The target is an SMI1/KNR4 family protein from Ottowia.

Target sequence: MTSPTLQSLIERLNQAPFILPNEQVIWAPRRATPEAIAQVENALGQPIAGALREFLLLRGGGGLKSLPLSGIDPLHPLARNRGSILGDTLHWRAHGMPGRYIAIQRDAADQAPLCLDAQGGSEPPVIRWASGQAQPVASGFIDFYAASLEPVFRQAGI

Starting minibinder: MKYELEFTDGTKKEVETAKSILDWIEEELDPILGEDVSEVEMLPKGNAKITLTSGKTVIIKRID

Modelled complex:
């Protein structure tokens, strides 16, 4: 079995509400642009690389309501609201998160945001920042996302 | 693909496009609405619900 592509995961996720009407899938309205991503990178002082960058270019943000990913809106790339990568990341930096991490979870509980480790190379790993420590979650965004979506896919039979 | 848009005032409009519903919403619908789309929810049967920044919604139904 070959690894899934990000586009294939998104296409499968869009099918879930057909079968499981209680599984809401809610997307950001607009894809990010390379220019909008660059503005956020400059504001954070960190690169946004790997499959997360592809996700932003393909969908912009959102997904499962139970796991809504932070995004970048090209009409307002530097918005400080919840659900904006800049807004979520600066929020957690103000609460002690090291600057190397980029928050990617829109509604993280106050104990443990999911983050990309921006200093982890061209395919940055996903970690959870909790209790002053980085807890490893996945070696890259695609593996993280596939694993996170797998229970929904199994329940829907897709 | 053919879609029927239903606005909150009951107005309906049909559209035909070769694009996926998400691409069509972003590239063609959002620019002409007069206010920005804030969310797109996927619904059964290939339908969707969009929410505008005012809180108004538009229901988009696949009809072919």
């Amino acid at each position: 079995m070959t690894s899934p592509t990000l586009q294939s995961l998104i296409e499968r996720l869009n099918q879930a509400p057909f079968i499981l009407p209680n599984e809401q899938v809610i997307w950001a309205p607009r894809r990010a642009t390379p220019e909008a991503i660059a503005q956020v990178e400059n504001a954070l002082g960190q690169p946004i690389a790997g499959a997360l960058r592809e996700f932003l270019l393909l969908r912009g943000g959102g997904g499962l309501k139970s796991l809504p990913l932070s995004g970048i809106d090209p009409l307002h790339p530097l918005a400080r609201n919840r659900g904006s990568i800049l807004g979520d990341t600066l929020h957690w930096r103000a609460h002690g998160m090291p600057g190397r991490y980029i928050a990617i979870q829109r509604d993280a509980a106050d104990q443990a945001p999911l983050c990309l480790d921006a200093q982890g190379g061209s395919e940055p790993p996903v970690i959870r920042w909790a209790s002053g420590q980085a807890q490893p979650v996945a070696s890259g965004f695609i593996d993280f996302y596939a694993a996170s979506l797998e229970p929904v896919f199994r329940q829907a039979g897709i | 693909m053919k879609y029927e848009l239903e606005f909150t005032d009951g107005t309906k409009k049909e559209v035909e496009t070769a694009k996926s519903i998400l691409d069509w919403i972003e590239e063609e619908l959002d620019p002409i609405l007069g206010e920005d789309v804030s969310e797109v929810e996927m619904l059964p049967k290939g339908n969707a619900k969009i929410t505008l920044t005012s809180g108004k919604t538009v229901i988009i139904k696949r009809i072919d």

Nothing here was measured in a lab: every structure and every outcome is a computational prediction.

## Variant 1: L22Y/E27R

L22Y/E27R underperforms the starting design in silico. Both mutations lie in the binder's first helix. Leu22 packs against the target's Trp27 and Arg59, whereas tyrosine keeps Arg59 but trades Trp27 for Asn14. Binder Glu27 forms a salt bridge with target Arg31, and arginine puts a like charge there instead. Binder Asp30 also loses its bridge to target Arg30. Repulsion is a plausible cause, though the tyrosine may contribute.

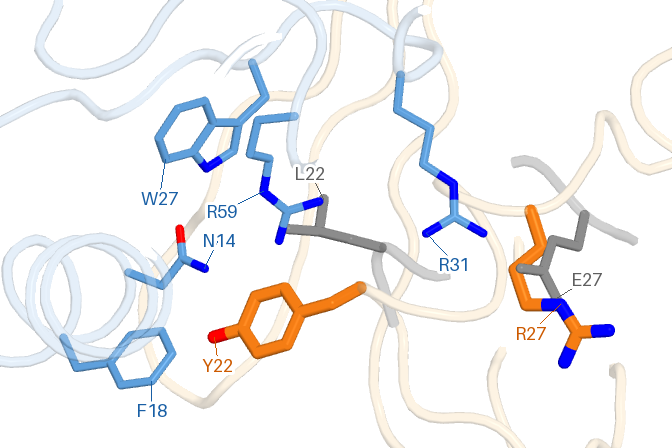
L22Y/E27R near target Asn14, Trp27, Arg31 and Arg59, with old side chains gray, new ones orange and target residues blue. Dashes in these pictures mark polar contacts in a single prediction; a bond that most other predictions lack is treated as absent in the text.

## Variant 2: E27W/S38M

The calculation disfavors E27W/S38M. Tryptophan cannot replace the salt bridge and only grazes target Arg31, and the bridge from binder Asp30 to target Arg30 disappears again. Position 38, in the binder's third strand, hardly reaches target Pro29 as either serine or methionine, so the missing charge pairs are the likelier explanation.

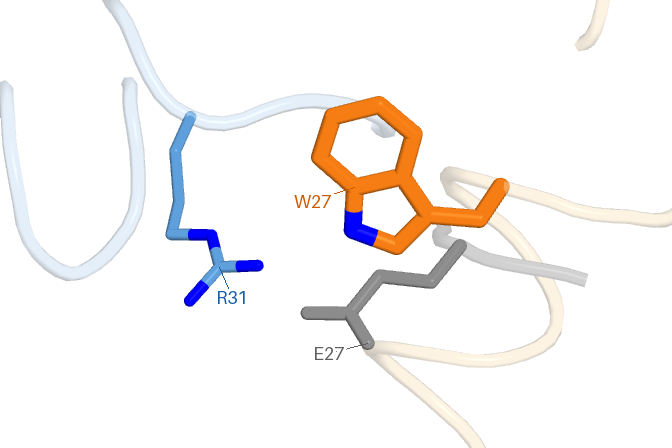
E27W beside target Arg31.

## Variant 3: E26D/K45R

Predicted affinity falls with E26D/K45R. From the binder helix, Glu26 packs against target Arg30 and Arg31, and makes both a salt bridge and a backbone hydrogen bond with Arg31. Aspartate, one carbon shorter, keeps the bridge but loses that hydrogen bond and the Arg30 contact, suggesting that reach matters. Binder loop position 45 just brushes target Phe18 before and after.

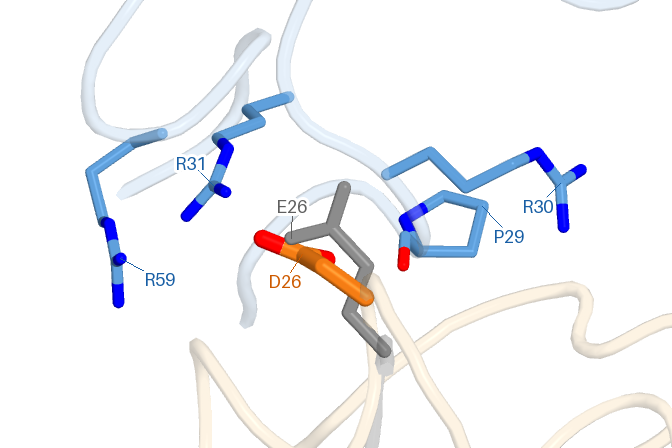
E26D with target Pro29, Arg30, Arg31 and Arg59.

## Variant 4: S38I/E41S

S38I/E41S gives a predicted loss. Glu41, in the binder's third strand, hydrogen-bonds to target Gln24 and lies against Ile26. Serine appears too short for either job. Isoleucine at binder position 38 offers no visible compensation, remaining at the fringe of target Pro29.

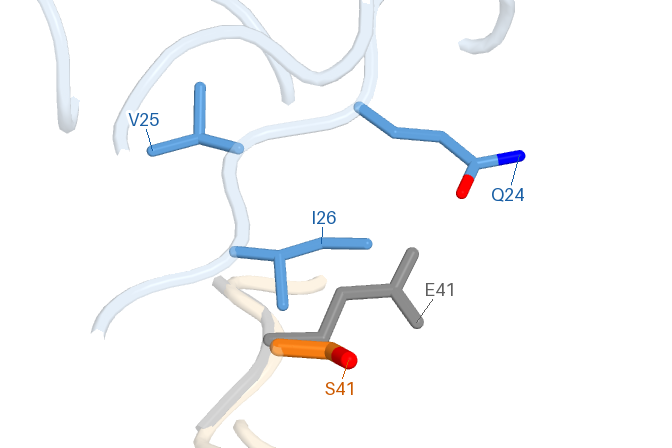
E41S facing target Gln24, Val25 and Ile26.

## Variant 5: E39S/G46R

E39S/G46R is disfavored by the calculation. Binder Glu39 also rests on target Ile26, and serine gives up most of that contact. Arginine replacing the loop's Gly46 packs on target Phe18, while binder Met42 and Pro44 gain contacts with target Pro17 and Pro21. The additions may not offset the weaker packing on Ile26, or the loop may need glycine's flexibility.

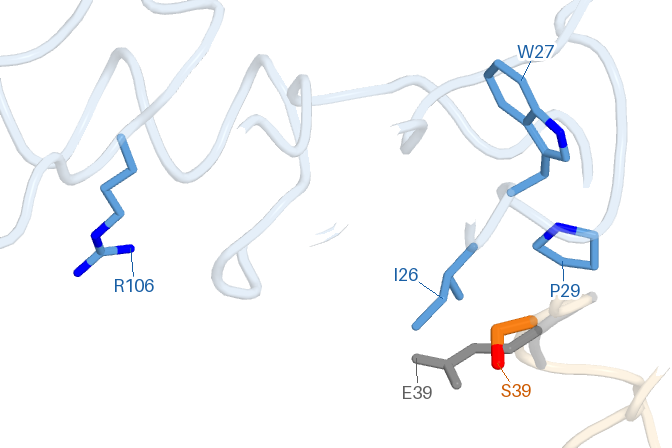
E39S with target Ile26, Trp27, Pro29 and Arg106.

## Variant 6: E39R/K45V

With E39R/K45V, predicted affinity drops steeply. The binder's Glu39, which packs on target Ile26, has its charge reversed, and Lys45, at the edge of target Phe18, becomes short and branched. The binder can no longer be placed reliably, so there are no new contacts to show which mutation is responsible.

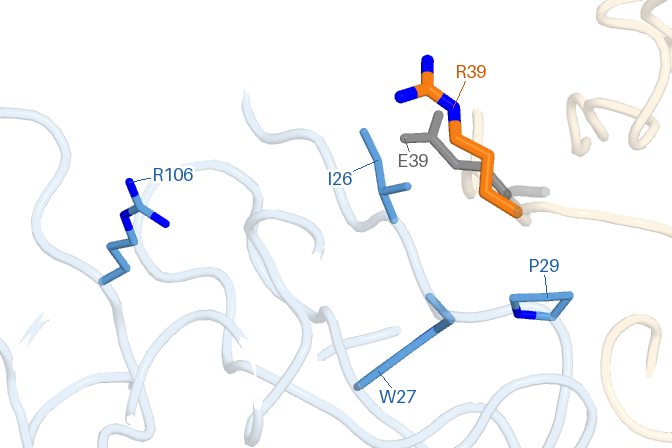
E39R with target Ile26, Trp27, Pro29 and Arg106.

## Variant 7: E26Q/V40I

E26Q/V40I outperforms the starting design in silico. Glutamine has glutamate's length, but its neutral amide can donate hydrogen bonds as well as accept them. Binder residue 26 gives up its bonds to target Arg31 and instead hydrogen-bonds to the backbone of Ala28 and to both the backbone and side chain of Arg59. Binder Glu27 now packs against Arg31.

In the binder strand, Ile40 keeps valine's backbone pairing with target Trp27 and, being one carbon larger, also packs on Pro29. Either mutation could account for the gain. Both are carried forward in the new incumbent.

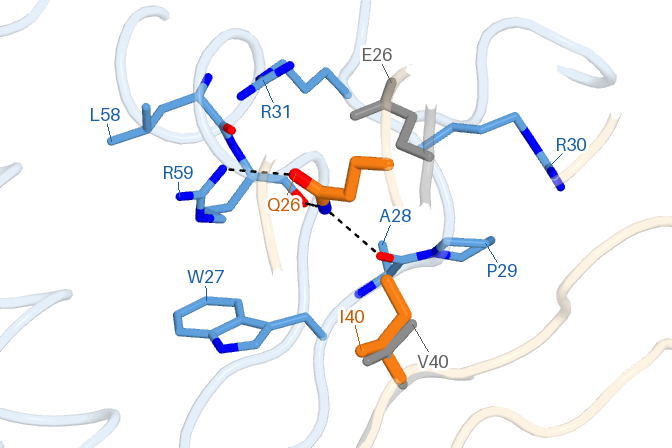
E26Q/V40I with target Trp27, Ala28, Pro29, Arg30, Arg31 and Arg59.

## Variant 8: Q26Y/K45F

Q26Y/K45F brings a large predicted loss against the incumbent. Tyrosine spreads across target Pro29, Arg30, Arg31 and Arg59 and still bonds to the Ala28 backbone, but drops glutamine's hydrogen bonds to Arg59. Binder Asp23 loses its salt bridge to Arg59, and Glu27 its packing on Arg31. Phenylalanine at 45 packs on target Phe18, as lysine does in the incumbent. Broad packing seems a poor substitute for well-placed polar bonds.

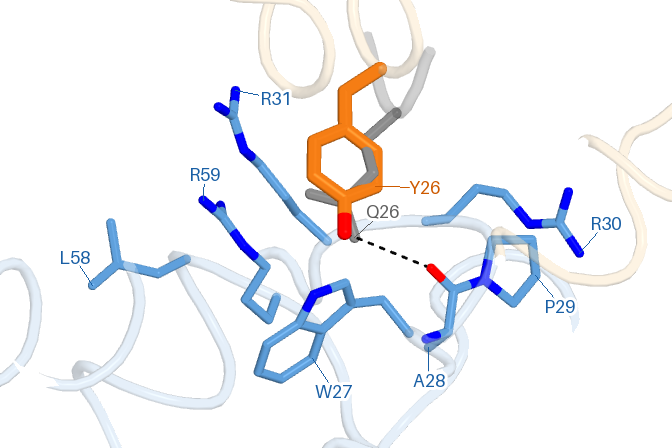
Q26Y with target Ala28, Pro29, Arg30, Arg31 and Arg59.

## Variant 9: D23E/E41R

D23E/E41R underperforms the incumbent in silico. Asp23, in the binder helix, bridges both target Arg31 and Arg59. Glutamate has the same charge yet makes neither bridge, presumably because its extra length misplaces the carboxylate. Binder Glu27 also stops packing on Arg31. Arginine at 41 lies against target Gln24 and Ile26 but lacks glutamate's hydrogen bond, so each mutation removes polar interactions.

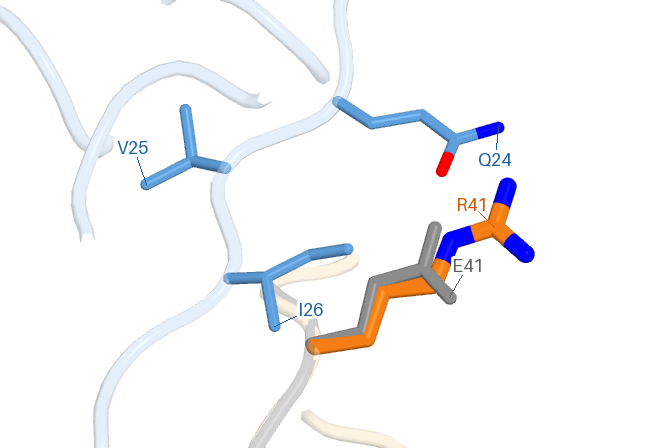
E41R facing target Gln24, Val25 and Ile26.

## Variant 10: V37F/E41I

The calculation strongly disfavors V37F/E41I. Val37, in a binder loop, packs on target Pro29 and hydrogen-bonds through its backbone to Arg30. Phenylalanine may crowd that spot, and isoleucine at 41 has no polar group to offer target Gln24. These remain guesses, because no dependable binding arrangement emerges.

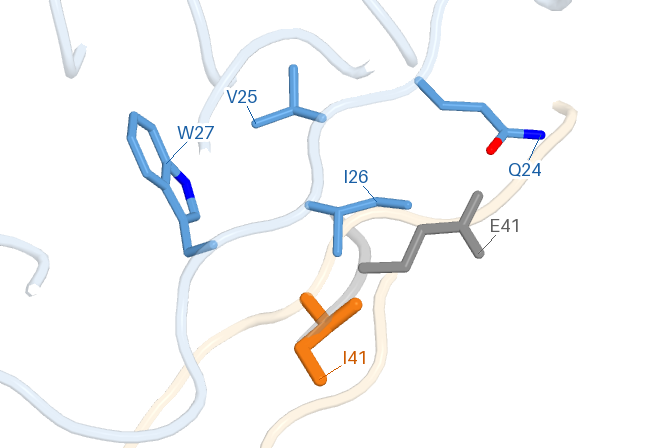
E41I with target Gln24, Val25, Ile26 and Trp27.

## Variant 11: E27D/K45N

Predicted affinity rises with E27D/K45N. Aspartate keeps the salt bridge to target Arg31 but no longer packs against it, and asparagine at 45 largely withdraws from target Phe18. The additions come elsewhere: binder Gln26 shifts its packing from target Arg30 to Arg31, while binder Asp30 packs on Arg30 and the backbone of binder Gly34 hydrogen-bonds to it.

The shorter acid may let the helix and following loop settle around these arginines, though its effect cannot be separated from that of K45N. Both mutations join E26Q/V40I in the incumbent.

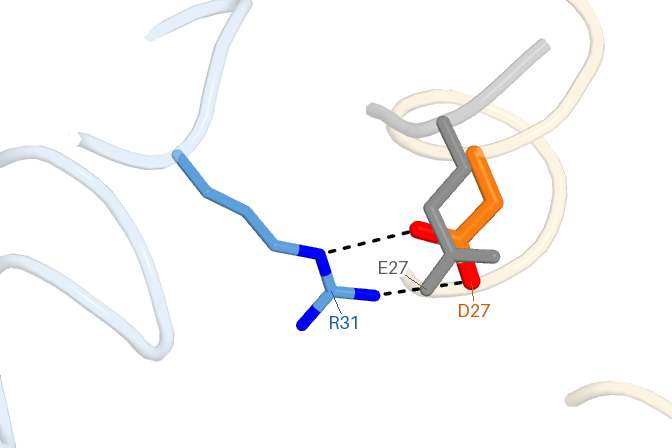
E27D beside target Arg31.

## Variant 12: L22D/P44I

L22D/P44I falls far below the incumbent in silico. Aspartate puts a charge where binder Leu22 packs on target Trp27 and Arg59, and burying a charge against an aromatic ring is usually costly. Binder Pro44 only skims target Pro17 and Phe18, but replacing it could alter the shape of the strand's end. The modelled complex is too uncertain to test either idea.

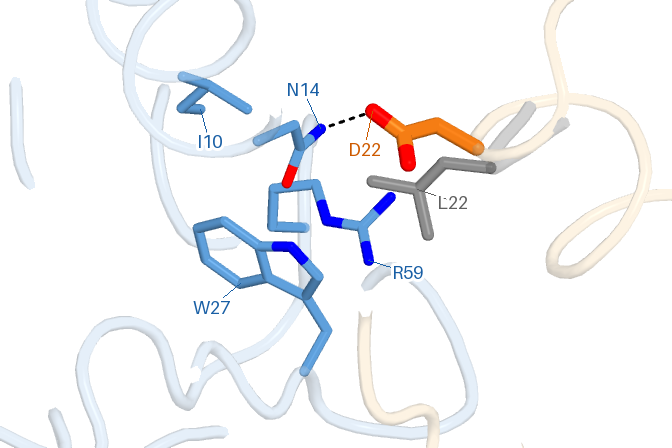
L22D with target Ile10, Asn14, Trp27 and Arg59.

## Variant 13: G34Q/I40W

A large predicted loss follows G34Q/I40W. Glutamine in the binder loop loses Gly34's backbone bond to target Arg30, and neighboring Glu35 loses a hydrogen bond to target His76. Tryptophan at 40 keeps the strand pairing and Pro29 contact, adding packing on target Trp27 and a bond to the Ala28 backbone.

Binder Leu22, however, leaves Trp27 and Arg59 for Asn14, which suggests that the large ring displaces it. New contacts from binder Asp36 to target Arg30 and from Met42 to Phe18 do not rescue the variant.

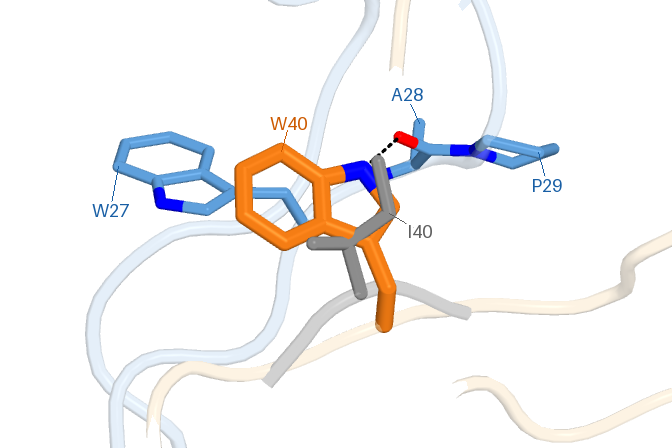
I40W against target Trp27, Ala28 and Pro29.

## Variant 14: I40L/E41K

I40L/E41K is heavily disfavored by the calculation. Leucine, branched farther from the backbone than isoleucine, keeps the strand pairing but packs on target Trp27 instead of Pro29. Lysine at 41 touches target Gln24 and Ile26 without the hydrogen bond.

Binder Asp23 and Gln26 gain some packing, but three supporting contacts vanish: binder Asp30's packing on target Arg30, Gly34's bond to Arg30, and Glu35's bond to target His76.

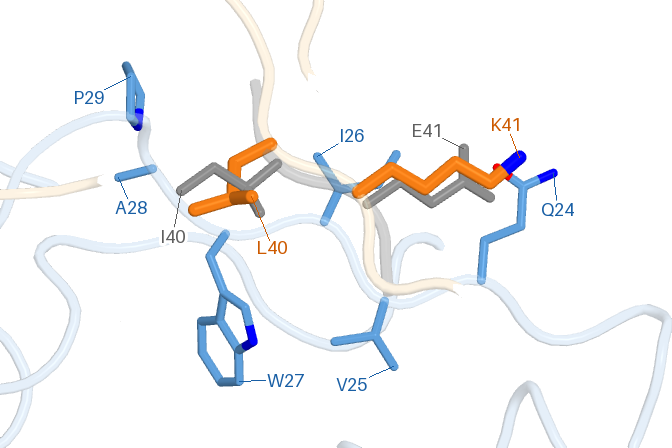
I40L/E41K along the target stretch from Gln24 to Pro29.

## Variant 15: V37T/I40F

Predicted affinity falls sharply for V37T/I40F. Threonine, similar in shape to valine, preserves the contacts with target Pro29 and Arg30. Phenylalanine at 40 packs on target Trp27, Ala28 and Pro29, and binder Glu41 adds packing on Gln24. Yet the same three supporting contacts with Arg30 and His76 are lost. Extra bulk may shift the binder's loop away, although threonine's polarity could also be a cost.

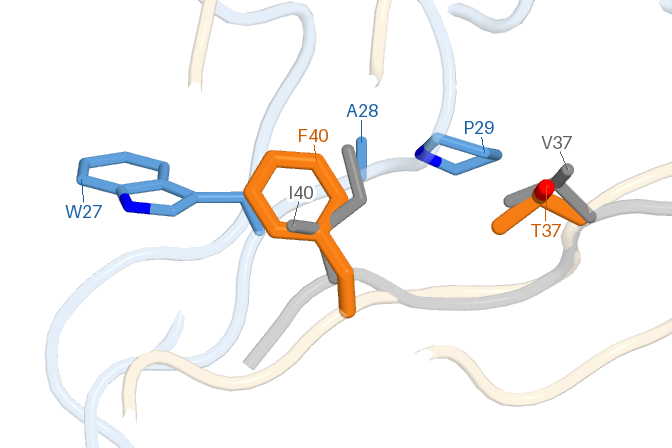
V37T/I40F with target Trp27, Ala28 and Pro29.

## Variant 16: I40A/E41N

I40A/E41N underperforms by a wide margin in silico. Alanine maintains the backbone pairing with target Trp27 but does not reach Pro29. Asparagine at 41 stays on target Ile26 and misses the Gln24 bond. Binder Gln26 regains packing on target Arg30, while the three supporting contacts disappear once more. Since smaller and larger replacements share this loss, position 40 probably calls for a particular shape.

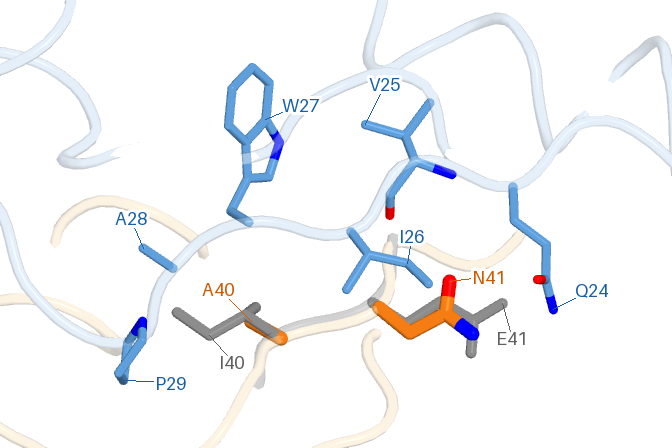
I40A/E41N along the target stretch from Gln24 to Pro29.

## Variant 17: L22W/D27K

L22W/D27K yields a large predicted loss. Tryptophan keeps leucine's contacts with target Trp27 and Arg59, but lysine abandons the salt bridge to Arg31 and finds no steady partner. Binder Asp23 loses its bridge to Arg59, and Gln26 exchanges its bonds to the Ala28 and Arg59 backbones for one to Arg31. Charge reversal, added bulk or both may be unsettling the helix's polar contacts.

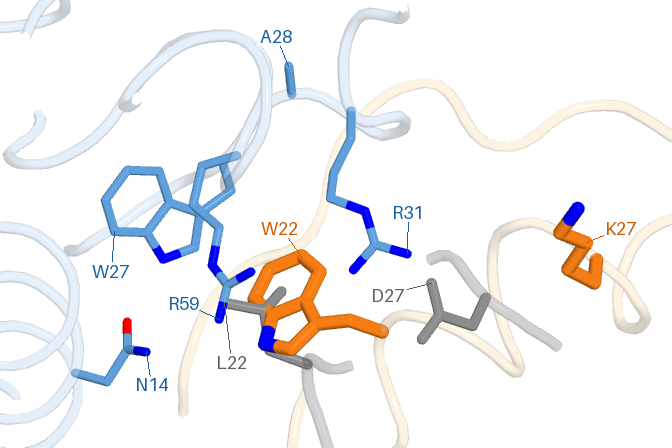
L22W/D27K with target Asn14, Trp27, Ala28, Arg31 and Arg59.

## What the predictions favor

The best design overall is variant 11, carrying E26Q/E27D/V40I/K45N. Its interface is modelled with confidence, and it far outperforms the starting design in silico.

Final sequence: MKYELEFTDGTKKEVETAKSILDWIQDELDPILGEDVSEIEMLPNGNAKITLTSGKTVIIKRID

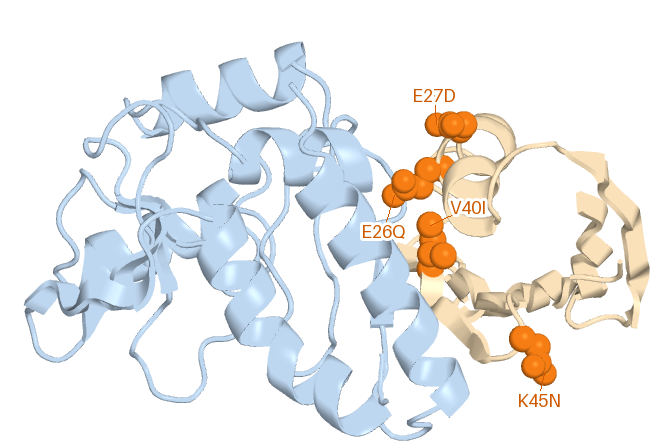
The final complex, with the target pale blue, the binder pale orange and the side chains that differ from the start as orange spheres.

Against the target's Arg30, Arg31 and Arg59, the predictions favor a helix with short acids at binder positions 23, 27 and 30, and glutamine at 26 to bond with Ala28 and Arg59. They favor leucine at 22, packed on target Trp27 and Arg59. In the following loop, Gly34 and Val37 offer backbone bonds to target Arg30, and Glu35 reaches His76.

The binder's third strand pairs with the target's backbone, Ile40 with Trp27 and Met42 with Val25, and Met42 also packs on Asn14, Val25 and Trp27. The calculation prefers a medium, beta-branched side chain at 40, joining Val37 on target Pro29. It also prefers glutamates at 39 and 41, long enough to lie on target Ile26 and, from 41, to bond with Gln24.

The disfavored variants point to what to avoid: a positive or bulky residue at binder position 27, a charge at 22, aromatic rings at 22, 26, 37 or 40, and loss of Glu41's hydrogen bond. Extra packing on target Phe18 never accompanies a predicted gain by a substitution at 46 or an aromatic ring at 45. Because every variant changes two residues, each single-position preference remains an inference.